Mutating an antibody Fv against a DUF3572 family protein

The target was a DUF3572 family protein from Rhodobacterales, possibly just one domain of it: MKKEIAQEKAIAALVWLSSDDALTGQFLGASGLSVEDMRAAIAKGDHGFLSAVVEFISQDDAWVVEAAGAIGLTPDEFVTLRQVMLGRSATHWT

The starting Fv, with each chain numbered sequentially: VH: EVQLQQPGPVLVKPGASVRMSCKASGYTFTSHAMNWVKQSHGKSLEWIGIIYPSNGNTKYNQKFKGKATLTVDTSSSTAYMELNSLTSEDSAVYYCTRSISNLFGLAGMGYWGQGTSVTVSS VL: DVVLTQTPLSLPVNIGDQASISCKSTKSVVDSDGLNNLDWYLQKPGQSPQLLIYLAKIRFSGVPDRFSGSGSGTDFTLKISRVEAEDLGVYYCFQSLSTPTFGSGTKLEIK

The predicted pose of the binder on its target:
């Protein structure tokens, strides 16, 4: 999965998250971030924020299945997305 | 699955009023605003207004103030639009639509009803 | 009101062609957070509008990757890399920064 596609899919995952008030509240509560931070992250393509979204969703297998389907990925491709957002096979990543 | 159900075609007389429904399912109705859109035959789409089911607050396109009235019934998860003082210019297809997320205001209207065709004839 | 001018109004294509549709707004649609409040919709014959692209460049779920949006501020483009028969219909741009308005539409049709 190319980095540009991964960023695009991470934004789509954030949009999916934001469509559910309960999930949004859980994410913002866990991260200490605001709705304004979410909007700004999309506008700037903030890699750290988008990676945190993908990590949050990855905590629950049912969320991964739903999010992957919503953004046009299989669950396995969502795992690949997570790895790309973390800098997967980079020399300082093992 | 998010679904918005709208009634089929209606025929009404000039000067009358019509109220059409938009029954929502597959999400928490009070958590998302509902938009209404007009499509006249051979014309582009026009945004009519938005209603917030949690408190009943509305905003209207200035063109439709006094013509359209938006309401909700949260117990039935249904949004309503009433058009008054109907003329032939009100003959159109009327859609209810919801944004994919609260995060972006009205951007990203991803969920649409099938539309209600209103025909005003003498 | 913000006026959205689409060009062309009619776009005849062959299947497999690239297609490009322009939308120009009379005012910037960028909000205070830097988001472009510009969407693209397709209305196929006899159907409700369907969302393709939101916030200028983000594809909605289920939209094929042959659709891409670009642009910022006042000038926006929708591209279809290889037109398929299911892509035929009328394309509308839409802004939601101020009182929401739609473009006049671009009909994509077979030559």
């Amino acid at each position: 999965m190319k980095k540009e596609i991964a960023q695009e899919k991470a934004i789509a995952a954030l949009v999916w998250l934001s469509s559910d008030d309960a999930l949004t509240g859980q994410f913002l509560g866990a991260s200490g971030l605001s709705v304004e931070d979410m909007r700004a992250a999309i506008a700037k393509g903030d890699h750290g924020f988008l990676s945190a979204v993908v990590e949050f969703i990855s905590q629950d297998d049912a969320w991964v299945v739903e999010a992957a389907g919503a953004i046009g990925l299989t669950p396995d491709e969502f795992v690949t997305l997570r790895q790309v957002m973390l800098g997967r096979s980079a020399t300082h990543w093992t | 699955e998010v679904q918005l159900q709208q009634p089929g075609p209606v025929l009404v007389k000039p000067g009358a009023s019509v109220r059409m429904s938009c029954k929502a399912s597959g999400y928490t109705f009070t958590s998302h605003a509902m938009n209404w859109v007009k499509q006249s035959h051979g014309k582009s789409l026009e945004w009519i207004g938005i209603i917030y089911p949690s408190n009943g607050n509305t905003k209207y396109n200035q063109k439709f103030k006094g013509k359209a009235t938006l309401t909700v019934d949260t117990s039935s998860s249904t949004a309503y639009m009433e058009l008054n003082s109907l003329t032939s210019e009100d003959s159109a297809v009327y859609y209810c639509t919801r944004s994919i997320s609260n995060l972006f205001g009205l951007a990203g209207m991803g969920y649409w009803g099938q539309g209600t065709s209103v025909t005003v004839s003498s | 009101d913000v006026v959205l001018t689409q060009t062309p109004l009619s776009l005849p294509v062959n299947i497999g062609d690239q297609a490009s549709i322009s939308c120009k707004s009379t005012k910037s649609v960028v909000d205070s957070d830097g988001l472009n409040n510009l969407d693209w919709y397709l209305q196929k014959p006899g159907q409700s509008p369907q969302l393709l692209i939101y916030l200028a460049k983000i594809r909605f779920s289920g939209v094929p990757d042959r659709f891409s949006g670009s642009g910022s501020g006042t000038d926006f483009t929708l591209k279809i890399s290889r037109v398929e028969a299911e892509d035929l219909g009328v394309y509308y741009c839409f802004q939601s920064l101020s009182t929401p308005t739609f473009g006049s539409g671009t009909k994509l049709e077979i030559k």

None of these binders was made or tested, so all structures and binding effects are predictions.

With heavy Leu103→Asp + light Tyr54→Asp, predicted affinity sank far below that of the starting design, the initial reference. Leu103 had rested against target Ser18, Met38 and Arg39, and the framework residue Tyr54 against target Val15. The mutant could not be placed reliably. Putting charges where greasy side chains had touched the target probably cost too much in desolvation, though either mutation could have been responsible.

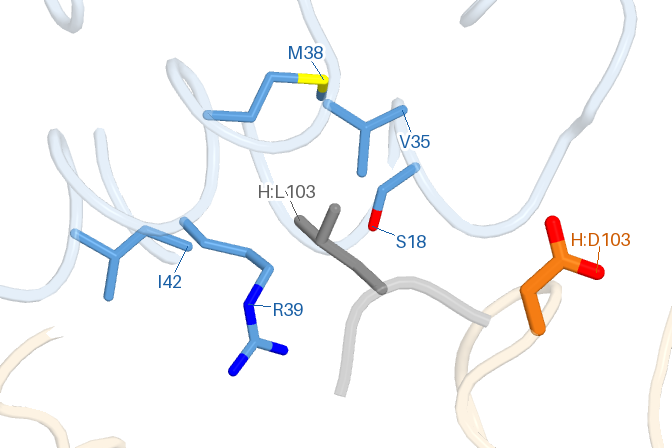
Heavy Leu103→Asp laid onto the reference pose near target Ser18, Met38 and Arg39, with the old side chain gray, the new one orange and target residues blue. Each close-up shows one of several predicted models, with close polar atoms joined by dashes; a bond that most other predictions lack is treated as absent in the text.

Under heavy Asn102→Pro + heavy Leu103→Ile, the modelled interaction was favoured, and this became the reference. In CDR-H3, Asn102 had only grazed target Ser18 and Asp21, and Pro102 similarly grazed Ser18 and Ser19. Ile103 kept the Ser18 contact and the backbone hydrogen bond to target Arg39, but traded packing on Met38 and Arg39 for Val35. Proline and a beta-branched residue may have stiffened the loop in a useful shape; their contributions were not separated.

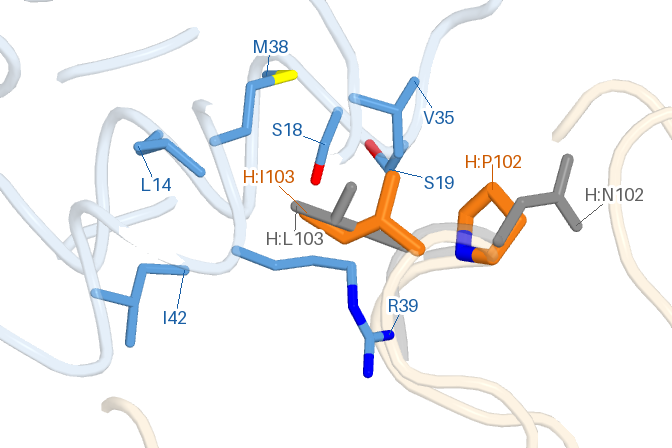
Heavy Asn102→Pro + heavy Leu103→Ile, with target residues including Ser18, Ser19, Val35 and Arg39.

Swapping in light Gly34→Ser left predicted binding about the same, and the mutation was not kept. Both residues only brushed target Ala43, so this CDR-L1 position apparently had room for a small side chain but little use for one.

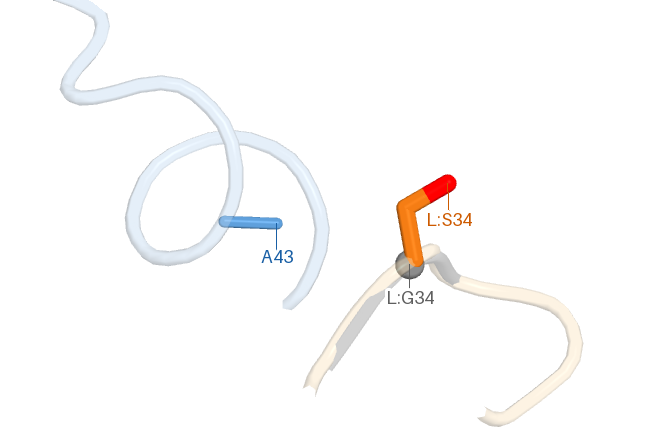
Light Gly34→Ser beside target Ala43.

Relative to the reference, heavy Phe104→Pro + light Asp31→Tyr made the computed interaction much weaker. Phe104 had covered target Val15 and Ile42, while Asp31 had formed a salt bridge with target Arg39. No dependable pose emerged. Proline offers less hydrophobic reach and tyrosine has no charge, so two contacts were probably compromised together.

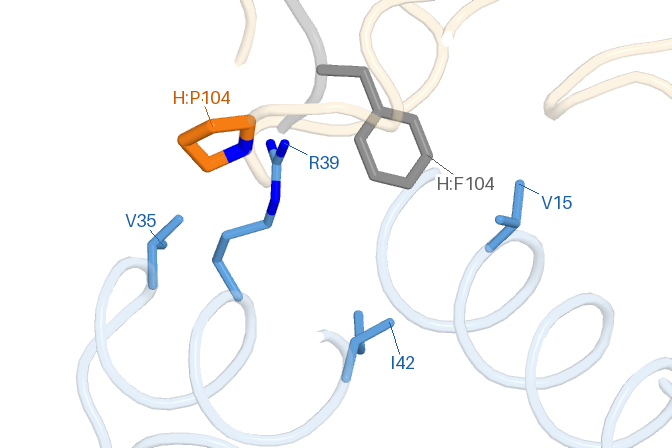
Heavy Phe104→Pro with target Val15, Val35, Arg39 and Ile42.

Heavy Ser31→Gly + light Leu35→Phe yielded a looser predicted binder. Ser31 had hydrogen-bonded to target Asp21, which glycine could only skim. Phe35 met the same target residues as leucine (Arg39, Ile42 and Ala43), but light Asp33 lost its packing on Arg39 and light Ile58 its packing on target Ile11. The missing hydroxyl may have mattered, or the larger ring may have nudged the light chain out of place.

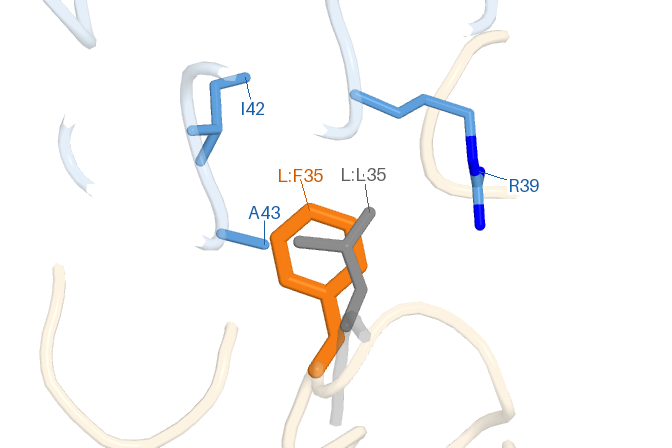
Light Leu35→Phe against target Arg39, Ile42 and Ala43.

Heavy Ile100→Asp + light Asp33→Gly came out far looser than the reference in the prediction. Ile100 had leaned on target Val15, and Asp33 had both packed and paired its charge with target Arg39. The mutant's position was uncertain, but it plausibly suffered from adding a carboxylate beside a nonpolar residue while removing one from beside a positive charge.

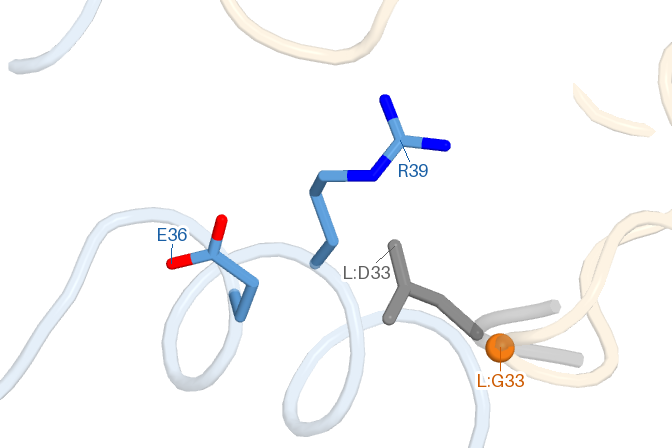
Light Asp33→Gly laid onto the reference pose near target Glu36 and Arg39.

The expected affinity of light Leu35→Phe + light Arg59→Gln also fell far below the reference, with no trustworthy complex to inspect. Leu35 had fitted against target Arg39, Ile42 and Ala43, and Arg59 in CDR-L2 had made a salt bridge to target Glu8. This was a larger drop than the earlier Phe35 mutant showed, hinting that the charge on Arg59 mattered, although the partner mutations differed.

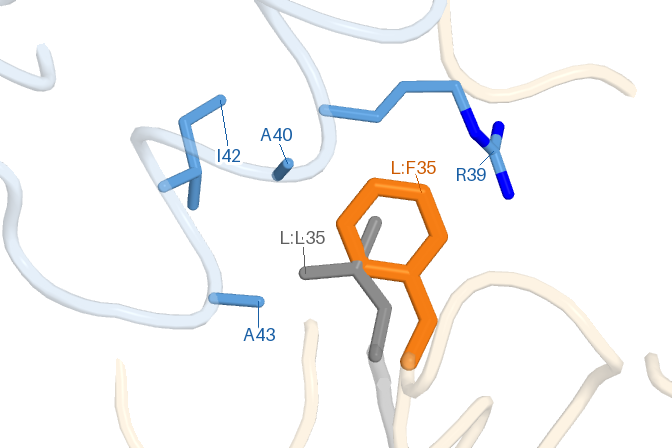
Light Leu35→Phe laid onto the reference pose by target Arg39, Ala40, Ile42 and Ala43.

Under heavy Ile103→Ser + light Asp31→Glu, predicted binding was strongly disfavoured. Ile103 had touched target Ser18 and Val35, and Asp31 had paired with target Arg39; the new contacts could not be established. Serine probably supplied too little nonpolar surface. Glutamate preserved the charge, but its extra length may have spoiled the salt bridge geometry.

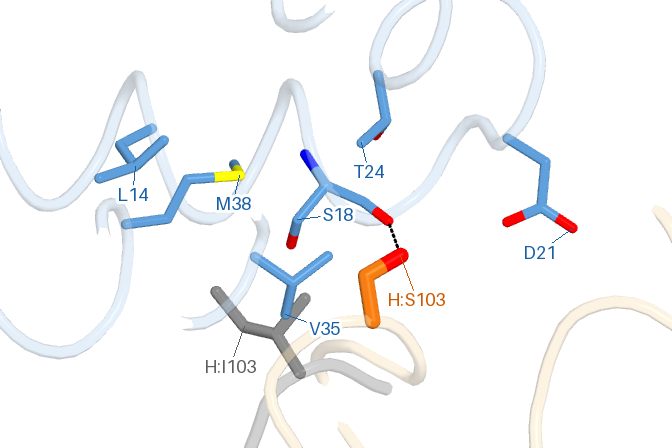
Heavy Ile103→Ser among target residues including Leu14, Ser18, Val35 and Met38.

Putting in heavy Pro102→Ser + light Tyr54→Lys gave a much weaker modelled binder, with no settled pose. Pro102 had made only slight contact with target Ser18 and Ser19, whereas Tyr54 had lain against target Val15. Like the earlier aspartate, lysine brought a charge to that nonpolar spot, which seems a likely problem. Losing proline's rigidity could have contributed too.

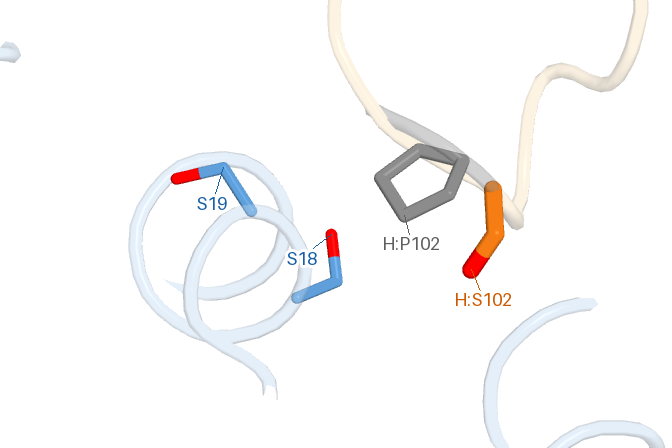
Heavy Pro102→Ser laid onto the reference pose near target Ser18 and Ser19.

Compared with the reference, heavy His32→Tyr + heavy Ile103→Gly greatly weakened the predicted interaction. His32 in CDR-H1 had packed against target Ser19 and hydrogen-bonded to its backbone. The mutant's placement was unreliable, but glycine would have removed the side chain touching target Ser18 and Val35 and loosened the loop, while tyrosine may have been too long to replace histidine.

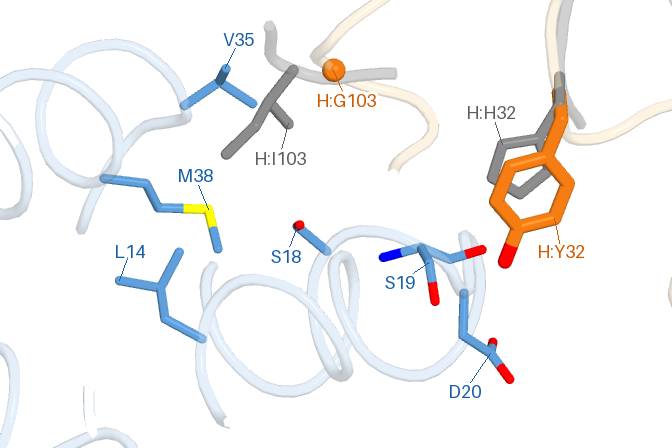
Heavy His32→Tyr + heavy Ile103→Gly laid onto the reference pose near target Ser18, Ser19, Val35 and Met38.

Heavy Phe104→Leu + heavy Gly110→Asp produced a tighter predicted binder and became the new reference. Leu104 kept target Val15 but gave up Ile42, and heavy Ile103 gained packing on target Met38. CDR-H3 position 110 had no lasting target contact before or after. Meanwhile, heavy Ser31 lost its hydrogen bond to target Asp21, and heavy His32 lost its hold on target Ser19. These contacts did not readily explain the gain; the loop may have seated better through either mutation.

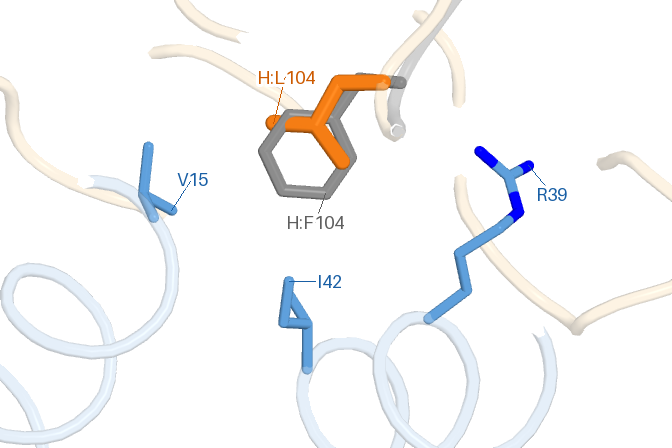
Heavy Phe104→Leu with target Val15, Arg39 and Ile42.

Heavy Pro102→Leu + heavy Ile103→Phe was predicted to be far looser than this reference. Pro102 had by then been packing on target Ser18, whereas Leu102 only grazed Asp21. Phe103 retained the contacts with target Ser18, Val35 and Met38 and the backbone bond to Arg39, and even added Thr24. Touching more of the target was evidently not enough, perhaps because the ring fitted awkwardly or the loop needed its proline.

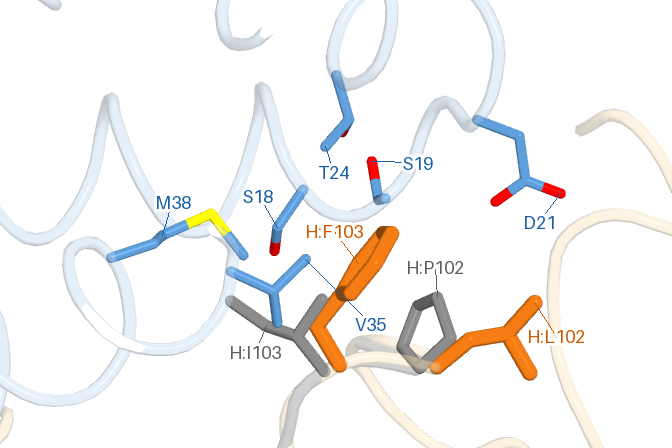
Heavy Pro102→Leu + heavy Ile103→Phe near target Ser18, Asp21, Thr24, Val35 and Met38.

The computed affinity of heavy Ser99→Ala stayed about level with the reference, which was retained. Neither residue at this CDR-H3 position touched the target consistently, and the hydroxyl appeared dispensable.

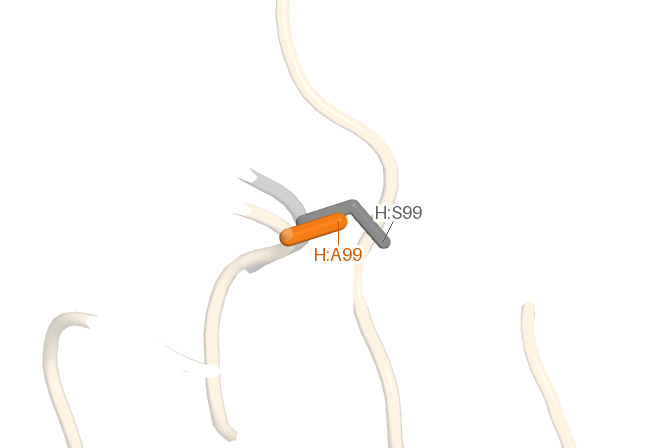
Heavy Ser99→Ala, with no target residue close enough to draw.

With light Asn37→Leu, the modelled interaction was favoured, and the mutation was carried into the reference. Neither side chain at this CDR-L1 position made steady target contact. However, light Ile58 gained packing on target Glu8, light Arg59 added a backbone hydrogen bond to Glu8, and light Ser61 bonded to the backbone of target Gly72. This lone mutation therefore seemed to act indirectly, possibly through hydrophobic packing within the Fv that positioned CDR-L2.

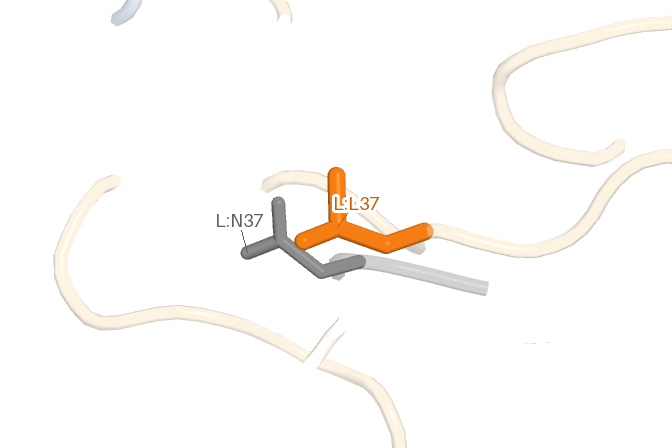
Light Asn37→Leu, with no target residue within drawing range.

Swapping in heavy Ser99→Ala + heavy Ala107→Ser left the design binding much like the reference in the prediction, and neither mutation was kept. Both CDR-H3 positions lacked steady target contacts before and after. Heavy Ile103 lost its packing on target Met38, apparently at little cost.

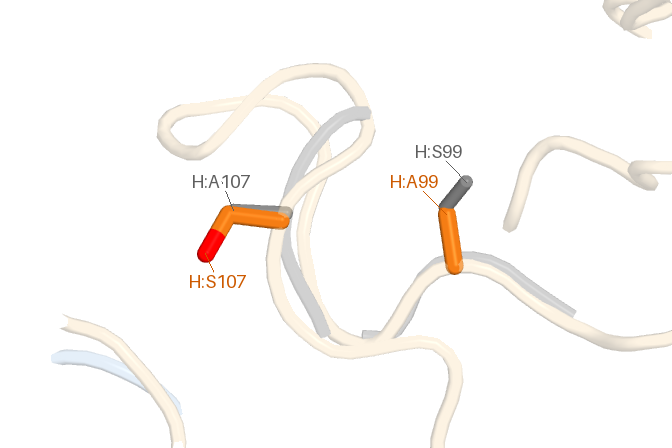
Heavy Ser99→Ala + heavy Ala107→Ser, with no target residue near enough to show.

Against the reference, heavy Ser31→Glu + light Leu35→Gly made predicted binding far weaker. Ser31 had only skimmed target Ser19. Glu31 packed on Ser19 and Asp21 and bonded to the Asp21 backbone, but put its negative charge near target Asp20 and Asp21. Gly35 gave up leucine's packing on target Arg39, Ile42 and Ala43, merely brushing Ala43. Heavy Ile103 gained Arg39 and Ile42 and heavy Leu104 gained Ile42, while light Ile58 and Arg59 lost their recently added Glu8 contacts. Repulsion and the missing leucine probably outweighed the gains.

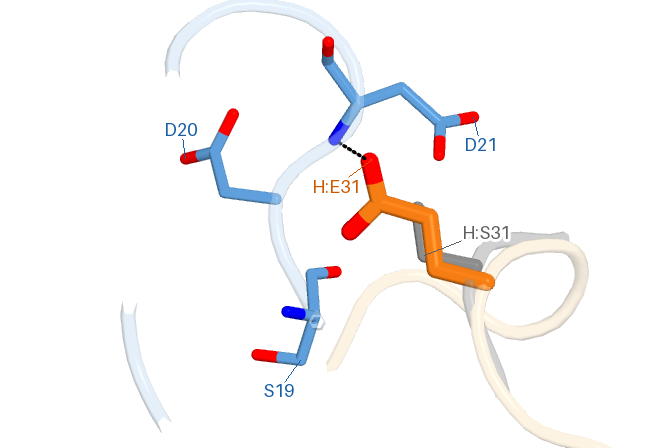
Heavy Ser31→Glu beside target Ser19, Asp20 and Asp21.

Heavy Ala107→Ser alone yielded a predicted binder roughly equivalent to the reference and was not adopted. The position still had no consistent target contact. Heavy Ile103 slipped off target Met38 and light Tyr54 off target Val15, suggesting that small shifts in packing were tolerated.

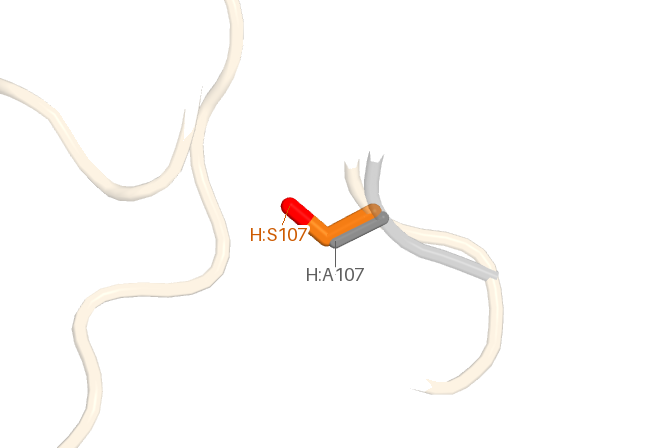
Heavy Ala107→Ser, with no target residue close enough to appear.

Heavy Ser99→Ala + light Thr99→Gly was practically indistinguishable from the reference in computed binding, so it was not kept. Neither the heavy position nor the light one, in CDR-L3, engaged the target steadily before or after, which probably explained the indifference.

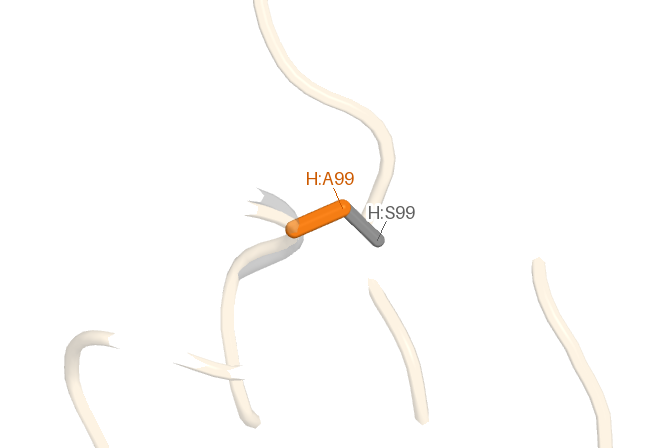
Heavy Ser99→Ala, shown without target residues because none was close enough.

The best design overall carried heavy Asn102→Pro + heavy Leu103→Ile + heavy Phe104→Leu + heavy Gly110→Asp + light Asn37→Leu. It had a confidently modelled interface and was predicted to bind far better than the start.

Its sequence: VH: EVQLQQPGPVLVKPGASVRMSCKASGYTFTSHAMNWVKQSHGKSLEWIGIIYPSNGNTKYNQKFKGKATLTVDTSSSTAYMELNSLTSEDSAVYYCTRSISPILGLAGMDYWGQGTSVTVSS VL: DVVLTQTPLSLPVNIGDQASISCKSTKSVVDSDGLNLLDWYLQKPGQSPQLLIYLAKIRFSGVPDRFSGSGSGTDFTLKISRVEAEDLGVYYCFQSLSTPTFGSGTKLEIK

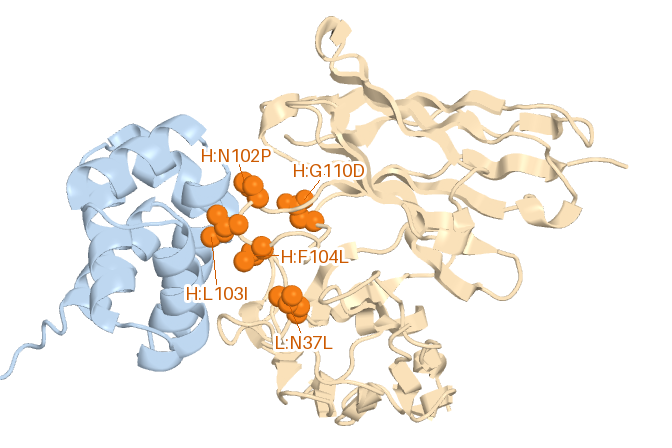
The whole final complex, with the target pale blue, the binder pale orange and side chains differing from the start as orange spheres.

On this largely helical face of the target, the predictions favoured hydrophobic side chains of moderate size in CDR-H3. Heavy Ile100 and Leu104, joined by light Tyr54, covered target Val15, while heavy Ile103 met target Ser18, Val35 and Met38 and bonded through its backbone to Arg39. Heavy Ser101 offered target Ser18 a hydrogen bond, with heavy Pro102 possibly holding the loop in shape.

In the light chain, the favoured arrangement put Asp31 and Asp33 against target Arg39, Leu35 over Arg39, Ile42 and Ala43, and Ile58 on Glu8 and Ile11. Light Arg59 supplied a positive charge for target Glu8, Ser61 bonded to the backbone of target Ala70 and Gly72, and Leu37 seemed to help from outside the interface.

The predictions argued against charges beside target Val15, an acid near target Asp20 and Asp21, and disturbing the salt bridges. They also disfavoured small, charged or aromatic replacements at heavy 103, and glycine or phenylalanine at light 35. All of those warnings came from double mutants, so the blame on any one position remained an inference.